User: Which surface of the target, arsenate reductase from Anaeromyxobacter, does this 70-residue minibinder cover?

Target: MSGEYVLWFDPRCSASRRALSLLRERGVEPALRRPLEEPPSADELAALLRALGLPARAVARRDEDEYQVLRLSDRTPEAELVEALAAHPRMLERPILVAGARAVLARPPERVLELLGPP

Starting binder: ERERERERRGRRKLTEREKELIKAEFIIRVFLRKVKEGKLSEAEIKSFIKNNPEIFSLYKLKLKLEAASQ

Folding the sequences together gives this model.
């Protein structure tokens, strides 16, 4: 049972698949969250960003069409960018591993290992 | 990078109508967030609604289309 780890995951993304494989090699079976299928609320995303210790701009995929359509930029207020990412999770970078109050952006995927304790 | 290029090549292009709906949804979401956080006066809320009826209509249409595509 993987109760303390959640991997924000996209099965079509090779980085996501590699992150999951690395976790499984270490005996960790995370709960899988698929933001493209189950979008976060703005409040949930804000909590994720707090666990990451990152601003929303650090997890925004700027080359997605929605980013340009909404004219988002480094000047976009944090709360507005959070709303945009929640509404359009294609713009939300993944994979992300969450362990309680901590999280890491798994780019490269090996960063998931930073949240694992000694074996 | 090549992985991201393949992902983008598989996406359907956004129509002009879809872009309008995306913009309308964003404007509404930001407005609603400000209301929830108490950052707008009652007069500002009324003024926004009065002056932007088409944005609310587009947002309602978007929600109906998303529900119908389930």
């Amino acid at each position: 049972m993987s109760g303390e780890y959640v991997l924000w995951f996209d099965p079509r993304c090779s980085a996501s698949r590699r992150a999951l494989s690395l976790l499984r090699e270490r005996g960790v079976e995370p709960a899988l969250r698929r933001p493209l299928e189950e979008p976060p609320s703005a409040d949930e995303l804000a909590a994720l960003l707090r666990a990451l210790g990152l601003p929303a701009r650090a997890v925004a995929r700027r080359d997605e069409d929605e980013y340009q359509v909404l004219r988002l930029s480094d000047r976009t207020p944090e709360a507005e960018l959070v709303e945009a990412l929640a509404a359009h999770p294609r713009m939300l970078e993944r994979p992300i591993l969450v362990a309680g109050a901590r999280a890491v952006l798994a780019r490269p995927p090996e960063r998931v290992l930073e949240l694992l304790g000694p074996p | 990078e090549r992985e991201r290029e393949r992902e983008r090549r598989g996406r359907r292009k956004l129509t002009e109508r879809e872009k309008e709906l995306i913009k309308a949804e964003f404007i509404i979401r930001v407005f609603l967030r400000k209301v929830k956080e108490g950052k707008l006066s009652e007069a500002e809320i009324k003024s926004f609604i009065k002056n932007n009826p088409e944005i609310f209509s587009l947002y309602k249409l978007k929600l109906k289309l998303e529900a119908a595509s389930q």

Expert: It covers a hydrophobic patch formed by target Val69, Leu70, Leu72 and Ala84, bordered by charged, mostly acidic residues. The binder's second helix lies across the patch, while its first helix and the following loop meet the border. The structures and binding effects discussed here are all predicted, not measured.

User: Take R11G+F26H. Binder Arg11 forms salt bridges with target Glu64 and Glu66, and binder Phe26 rests against target Leu70, Leu72, Glu80 and Ala84. Does the binder become less sticky?

Expert: Yes, it is predicted to be far less sticky, and no reliable binding arrangement emerges. Glycine cannot form those bridges and histidine is more polar than phenylalanine, so either could be responsible. The starting design remains the incumbent, the best so far and the base for the next mutant.

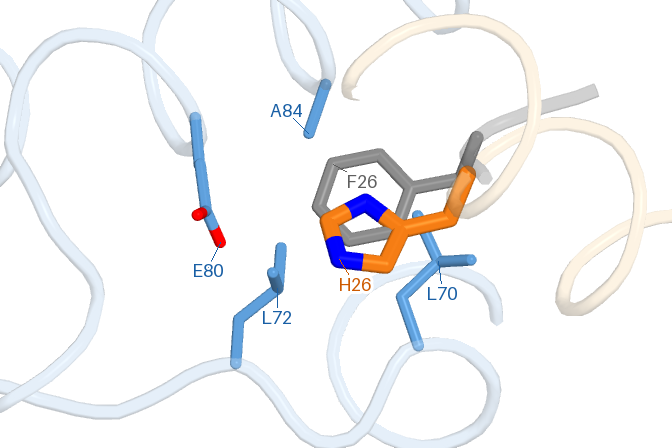
F26H overlaid on the earlier pose by target Leu70, Leu72 and Ala84, with the old side chain gray, the new orange and target residues blue. Here and below, any dashes link polar atoms that lie close in one sampled model; the text counts only contacts that most of the models share.

User: Does E3R+I22H+E25F+K36R gain or lose affinity? Binder Ile22 nestles against target Val69, Leu70 and His88, Lys36 pairs with target Asp43, and both glutamates only graze the target.

Expert: It loses a great deal of predicted affinity, and its placement is uncertain. A polar ring at the hydrophobic Ile22 contact is a plausible cause, though not isolated.

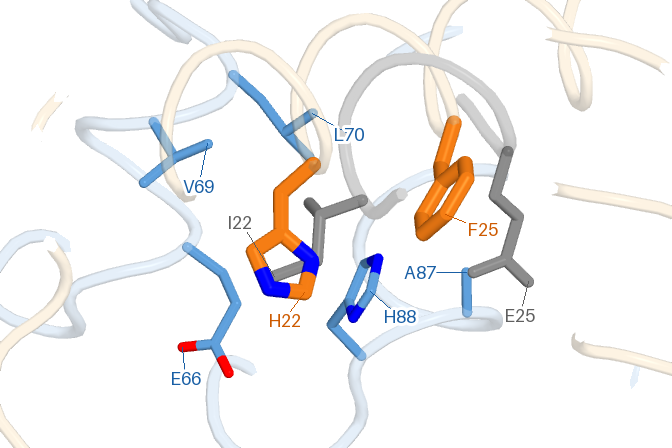
I22H+E25F overlaid on the earlier pose, near target Val69, Leu70 and His88.

User: Does K23R+F26Y+K39L leave binding unchanged? Binder Lys23 touches target Val69, Phe26 covers the patch, and loop residue Lys39 has no lasting contact.

Expert: No, computed binding goes down. Binder Tyr26 keeps the ring's contacts, while Arg23 hydrogen-bonds to the backbone of target Val69 but approaches target Arg71. Repulsion there may contribute.

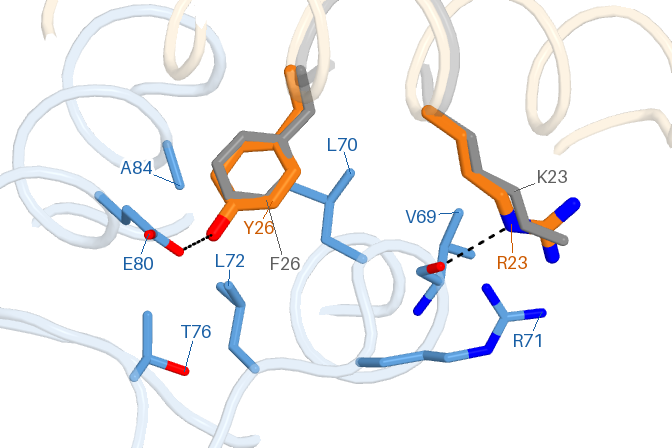
K23R+F26Y beside target Val69, Leu70, Arg71 and Leu72.

User: Would you expect K19Y+L65A to help? Binder Lys19 leans on target Val69; Leu65, in the fourth helix, has no steady target partner.

Expert: No, it should greatly hinder engagement. No dependable pose is found, so contacts cannot show whether the bulky tyrosine or a disturbed binder fold is responsible.

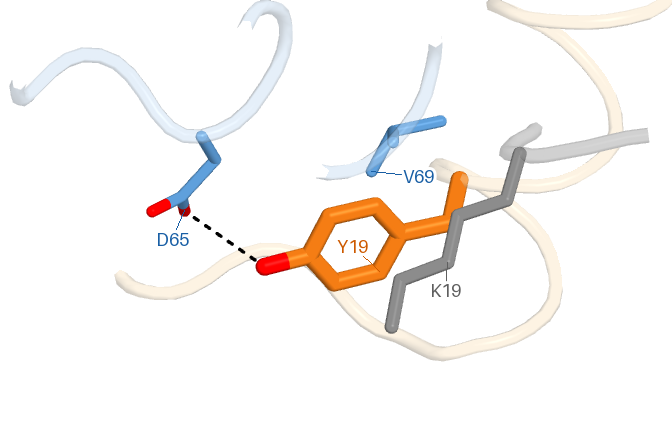
K19Y near target Asp65 and Val69.

User: With I22Q+R29Q, is the binder less sticky? Its Ile22 sits on the patch, and its Arg29 bridges to target Glu83 and touches target Ala87.

Expert: Yes, far less sticky in the prediction, with no settled pose. A polar residue at binder position 22 is again suspect, though the Arg29 charge disappears too.

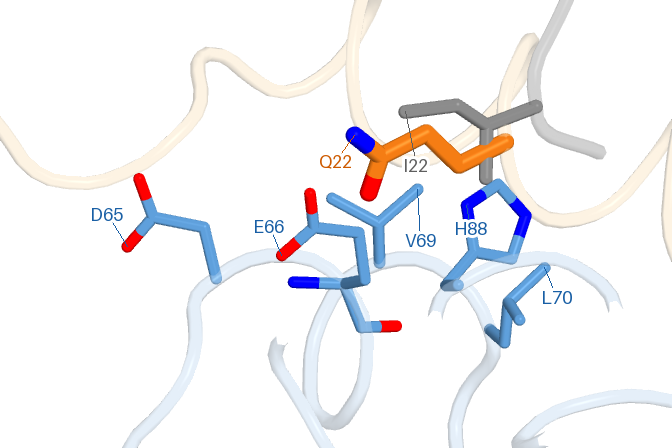
I22Q overlaid on the earlier pose, among target Val69, Leu70 and His88.

User: Explain whether E3D+K19W+E25D gains or loses affinity. Binder Glu3 brushes target Arg12 and Ser14, Lys19 meets target Val69, and Glu25 skims target Ala87 and His88.

Expert: It loses predicted affinity. Binder Asp3 hydrogen-bonds to target Ser14, and Trp19 spreads over target Asp65, Glu66 and Val69. However, binder Asp25 loses contact, Ile22 leaves target Leu70, and the Lys36 bridge breaks. Those losses may outweigh the additions.

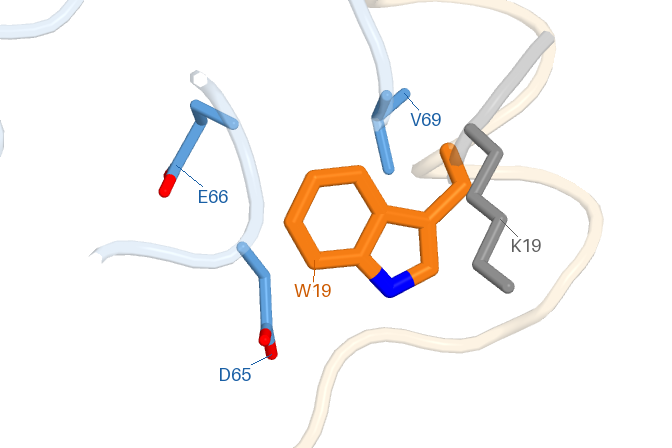
K19W beside target Asp65, Glu66 and Val69.

User: Does E7Q+K19M+K23E leave binding unchanged? Binder Glu7 pairs with target Arg61, and both lysines touch target Val69.

Expert: No, modelled binding falls sharply, leaving no trustworthy pose. Removing a salt bridge and adding negative charge near an acidic surface could both hurt.

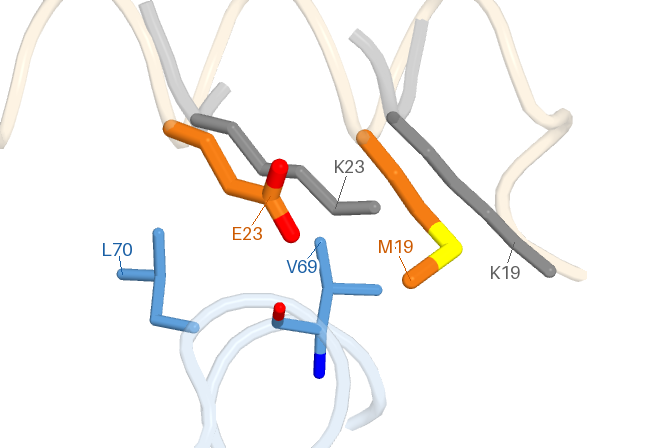
K19M+K23E overlaid on the earlier pose, by target Val69 and Leu70.

User: Should E1S+K13P+F26Y+R33L help? Binder Glu1 and Lys13 are loop residues without stable contacts, Phe26 covers the patch, and Arg33 bridges to target Asp43 and Glu83.

Expert: Yes, it is predicted to help, and this mutant becomes the incumbent. Binder Tyr26 retains the ring's contacts, and Leu33 settles against target Ala79 and Glu80, although the Arg33 and Lys36 bridges are lost. Leucine packing or a loop stiffened by proline may compensate, but no substitution can be credited alone.

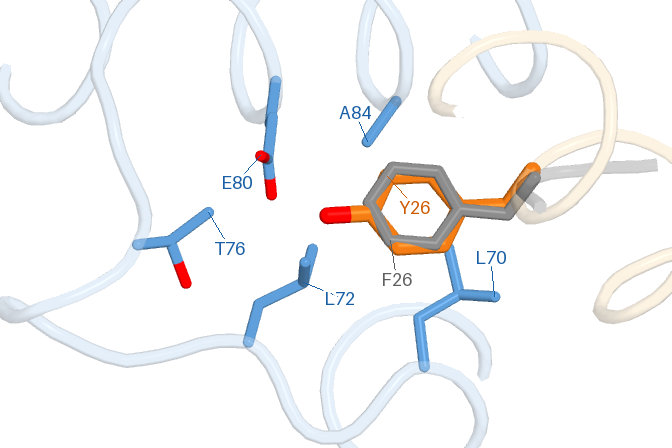
F26Y beside target Leu70, Leu72, Glu80 and Ala84.

User: Does E7Q+R8N+Y26W+E37F make it less sticky? Binder Glu7 pairs with target Arg61, Tyr26 covers the patch, and Arg8 and Glu37 graze target Asp63 and Ala79, respectively.

Expert: Yes, it is predicted to be less sticky. Binder Trp26 additionally reaches target Glu83, but the pose shifts and the other new residues hold no contacts. The larger ring or the missing bridge to target Arg61 may be the cost.

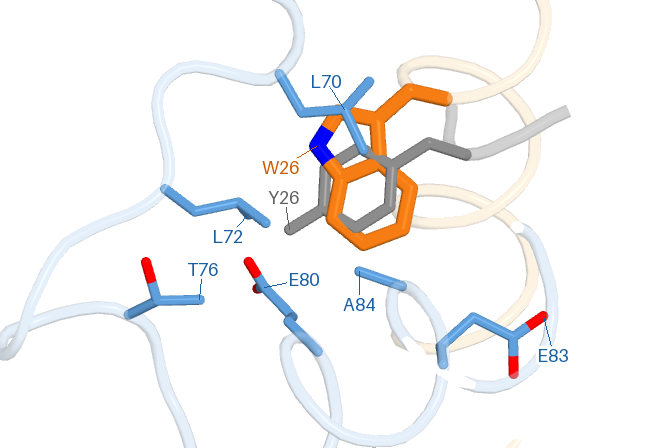
Y26W among target Leu70, Leu72, Glu83 and Ala84.

User: Does E3S+R4D+E37L gain or lose affinity? In the incumbent, Glu3 hydrogen-bonds to target Ser14 and pairs with target Arg107, Arg4 pairs with target Glu93, and Glu37 brushes target Ala79.

Expert: Neither; predicted affinity is roughly conserved, and the incumbent stays. Those contacts vanish, binder Asp4 just reaches target Ser14, and Tyr26 leaves target Glu80, but the Lys36 bridge returns. Removing binder Arg4 may also ease repulsion from target Arg61 and Arg107.

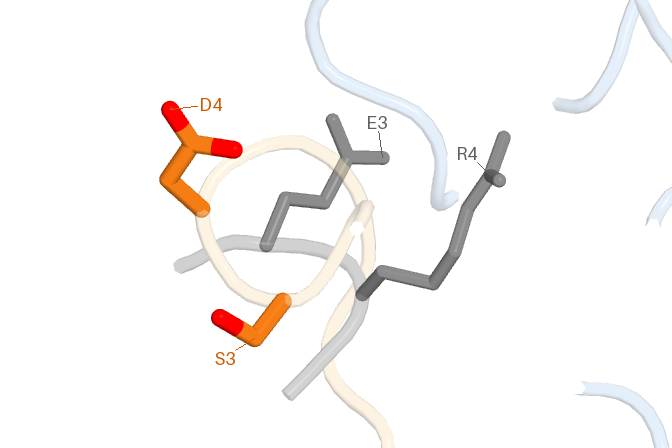
E3S+R4D with the old binder overlaid on the new pose and no target residue close enough to draw.

User: Does K23R+I28V+L61E leave binding unchanged? Binder Lys23 touches target Val69, while Ile28 and Leu61, in the second and fourth helices, lack steady target contacts.

Expert: No, computed binding goes up, and all three substitutions join the incumbent. Binder Arg23 adds a hydrogen bond to the backbone of target Val69, Leu14 moves from target Asp65 to Glu66, and the Lys36 bridge re-forms. The hydrogen bond may help, but it also appears in the unsuccessful K23R+F26Y+K39L, where target Arg71 lies close.

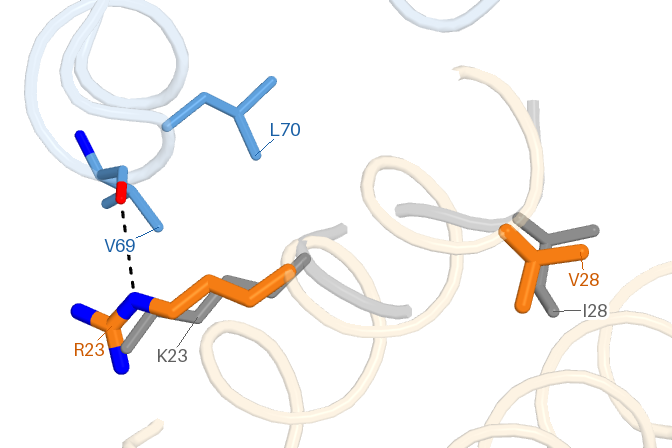
K23R+I28V with target Val69 and Leu70.

User: Would you expect E3I+K19L+I22H to help? Binder Glu3 now grazes target Ser14, Lys19 touches target Val69, and Ile22 contacts target Glu66, Val69, Leu70 and His88.

Expert: No, it should severely hinder engagement, and the pose is unresolved. Every mutant with a polar replacement for binder Ile22 fares this badly, suggesting a need for hydrophobic packing, although each carries other substitutions.

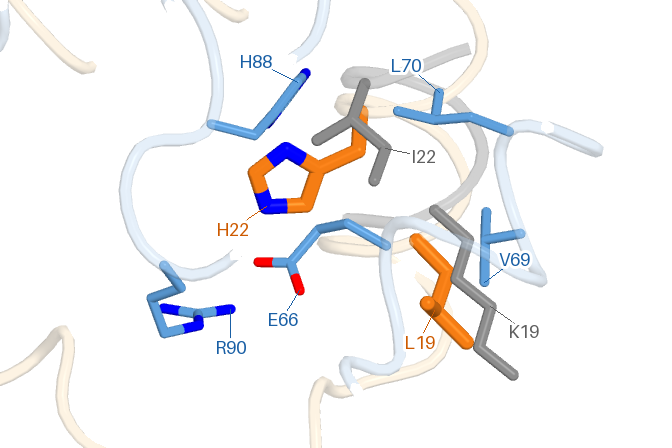
K19L+I22H near target Glu66, Val69, Leu70 and His88.

User: Is R4E+R11N+E25Y less sticky? Binder Arg4 bridges to target Asp63 and Glu93, Arg11 to target Glu64 and Glu66, and Glu25 skims target Ala87 and His88.

Expert: Yes, less sticky as modelled. Binder Glu4 and Asn11 hold no contacts, and Tyr25 hardly reaches target Ala87. The pose shifts, and the binder's Glu7 and Lys36 bridges break. Losing positive charge against the acidic border probably contributes.

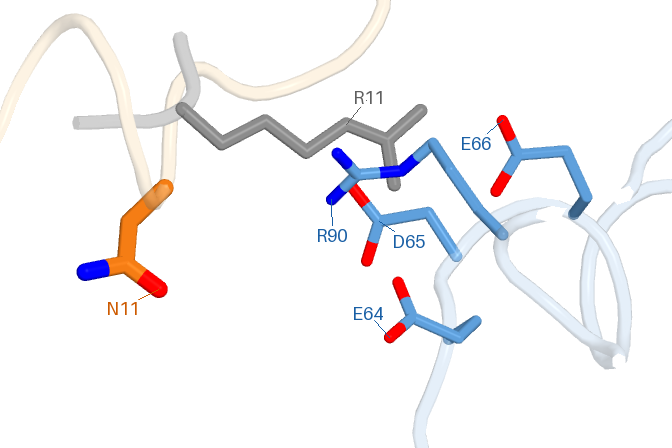
R11N near target Glu64, Glu66 and Arg90.

User: Explain whether R11G+Y26N+I55T gains or loses affinity. Binder Arg11 holds the two target glutamates, Tyr26 covers target Leu70, Leu72 and Ala84, and fourth-helix Ile55 has no regular contact.

Expert: It loses predicted affinity heavily. Binder Gly11 and Thr55 have no target partners, and Asn26 retains only target Leu70. In the shifted pose, binder Arg9 picks up target Glu66, apparently too little to replace the lost bridges and ring.

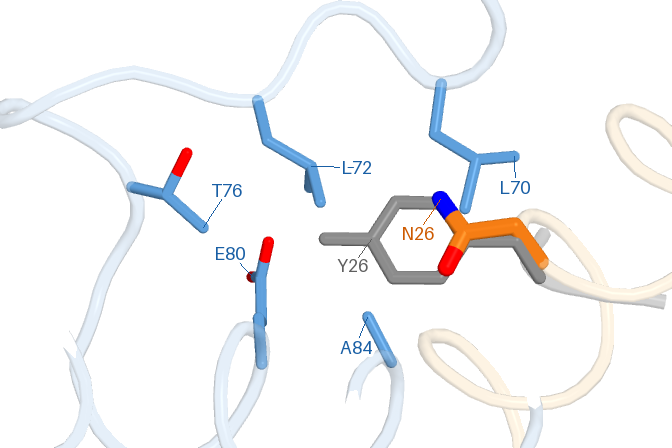
Y26N by target Leu70, Leu72 and Ala84.

User: Does E3Y+R4Q+R11I+E25S leave binding unchanged? Both binder arginines form salt bridges with the border, while both glutamates touch the target lightly.

Expert: No, predicted binding drops steeply. The binder adopts a different pose, and among the new residues only Ser25 brushes the target, at His88. Since an earlier mutant tolerates losing binder Arg4, Arg11 seems the more important loss.

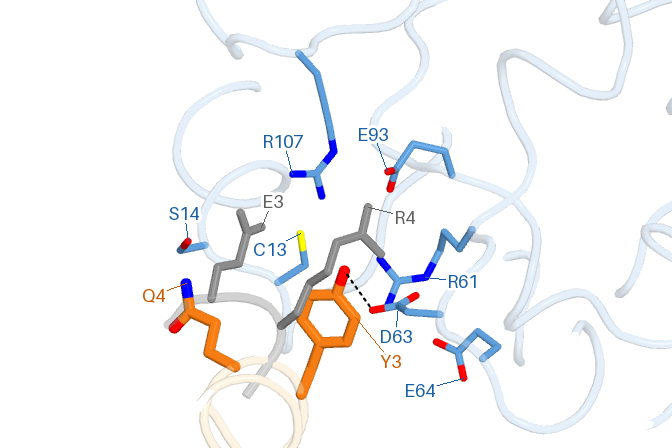
E3Y+R4Q near target Ser14, Arg61, Asp63 and Glu93.

User: Should R11Y+R29N help? Binder Arg11 pairs with target Glu64 and Glu66, and Arg29 with target Glu83.

Expert: No, it is expected to hinder engagement badly, with no convincing pose. Tyrosine offers bulk without positive charge, probably a poor exchange beside two glutamates, though R29N may contribute.

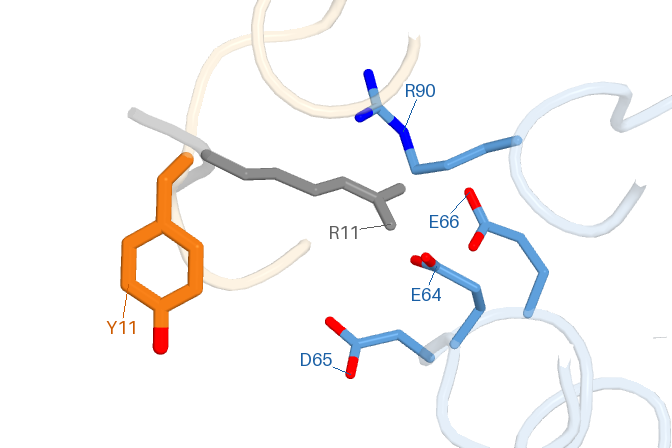
R11Y overlaid on the earlier pose, by target Glu64, Glu66 and Arg90.

User: With E3A+R11A+L14K+V30D, does the binder become less sticky? Its Glu3 grazes target Ser14, Arg11 holds the glutamate pair, and Leu14 and Val30 rest on target Glu66 and Glu80, respectively.

Expert: Yes, far less sticky by prediction, and it cannot be placed reliably. Alanine removes the Arg11 bridges, and binder Asp30 may repel target Glu80.

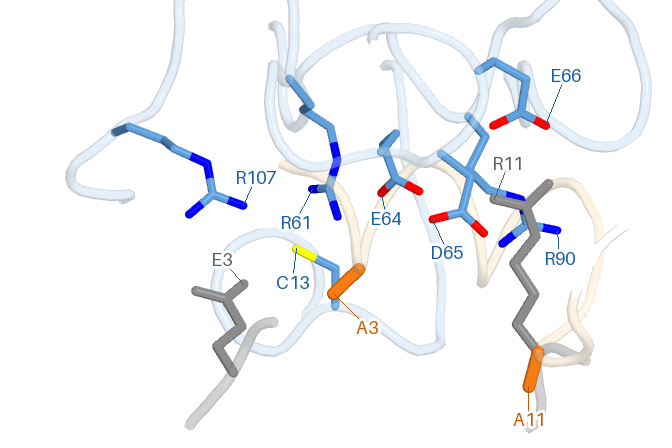
E3A+R11A overlaid on the earlier pose, near target Cys13, Glu64, Glu66 and Arg107.

User: Does R8M+Y26E+K36R gain or lose affinity? Binder Arg8 pairs with target Asp65, Tyr26 covers the patch, and Lys36 pairs with target Asp43.

Expert: It loses much of its computed affinity, with no clear pose. The likeliest cause is a carboxylate replacing an aromatic ring on a hydrophobic patch with acidic neighbours.

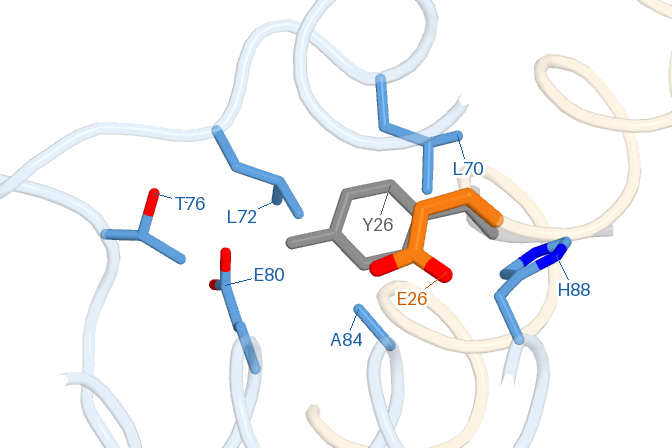
Y26E among target Leu70, Leu72, Glu80 and Ala84.

User: Does R29L+V30R leave binding unchanged? Binder Arg29 bridges to target Glu83 and touches target Ala87; Val30 rests on target Glu80.

Expert: No, predicted binding goes up, making this mutant the incumbent. Binder Leu29 only skims its predecessor's partners, and Arg30 lies against target Glu80 without a salt bridge. Positive charge may suit that spot, but the contacts do not really explain the gain.

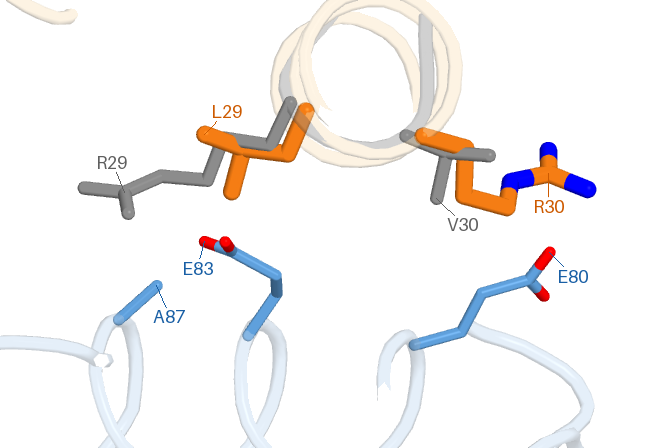
R29L+V30R beside target Glu80, Glu83 and Ala87.

User: Which design is best overall, and what does this target want?

Expert: That last incumbent, carrying E1S+K13P+K23R+F26Y+I28V+R29L+V30R+R33L+L61E, is predicted to bind far better than the start, with a confidently modelled interface.

Final binder: SRERERERRGRRPLTEREKELIRAEYIVLRFLLKVKEGKLSEAEIKSFIKNNPEIFSLYKEKLKLEAASQ

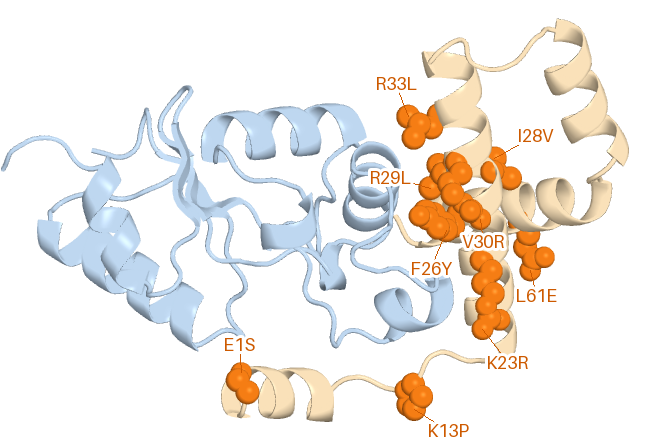
The final complex, with the target pale blue, the binder pale orange and side chains that differ from the start as orange spheres.

Because substitutions always come in groups, each position's role is an inference. The predictions favor three binder anchors: positive Arg11 against target Glu64 and Glu66, hydrophobic Ile22 against target Val69, Leu70 and His88, and phenylalanine or tyrosine at position 26 over target Leu70, Leu72 and Ala84.

Around these, they favor keeping binder Glu7 for target Arg61 and Lys19 for target Val69, with Arg23, Arg30 and Leu33 along the second helix. The salt bridges from binder positions 3, 4, 29 and 33 appear dispensable. They disfavor neutralizing position 11, making position 22 polar, putting histidine, asparagine, glutamate or perhaps tryptophan at 26, and adding acids at 23 or 30, opposite an already acidic surface.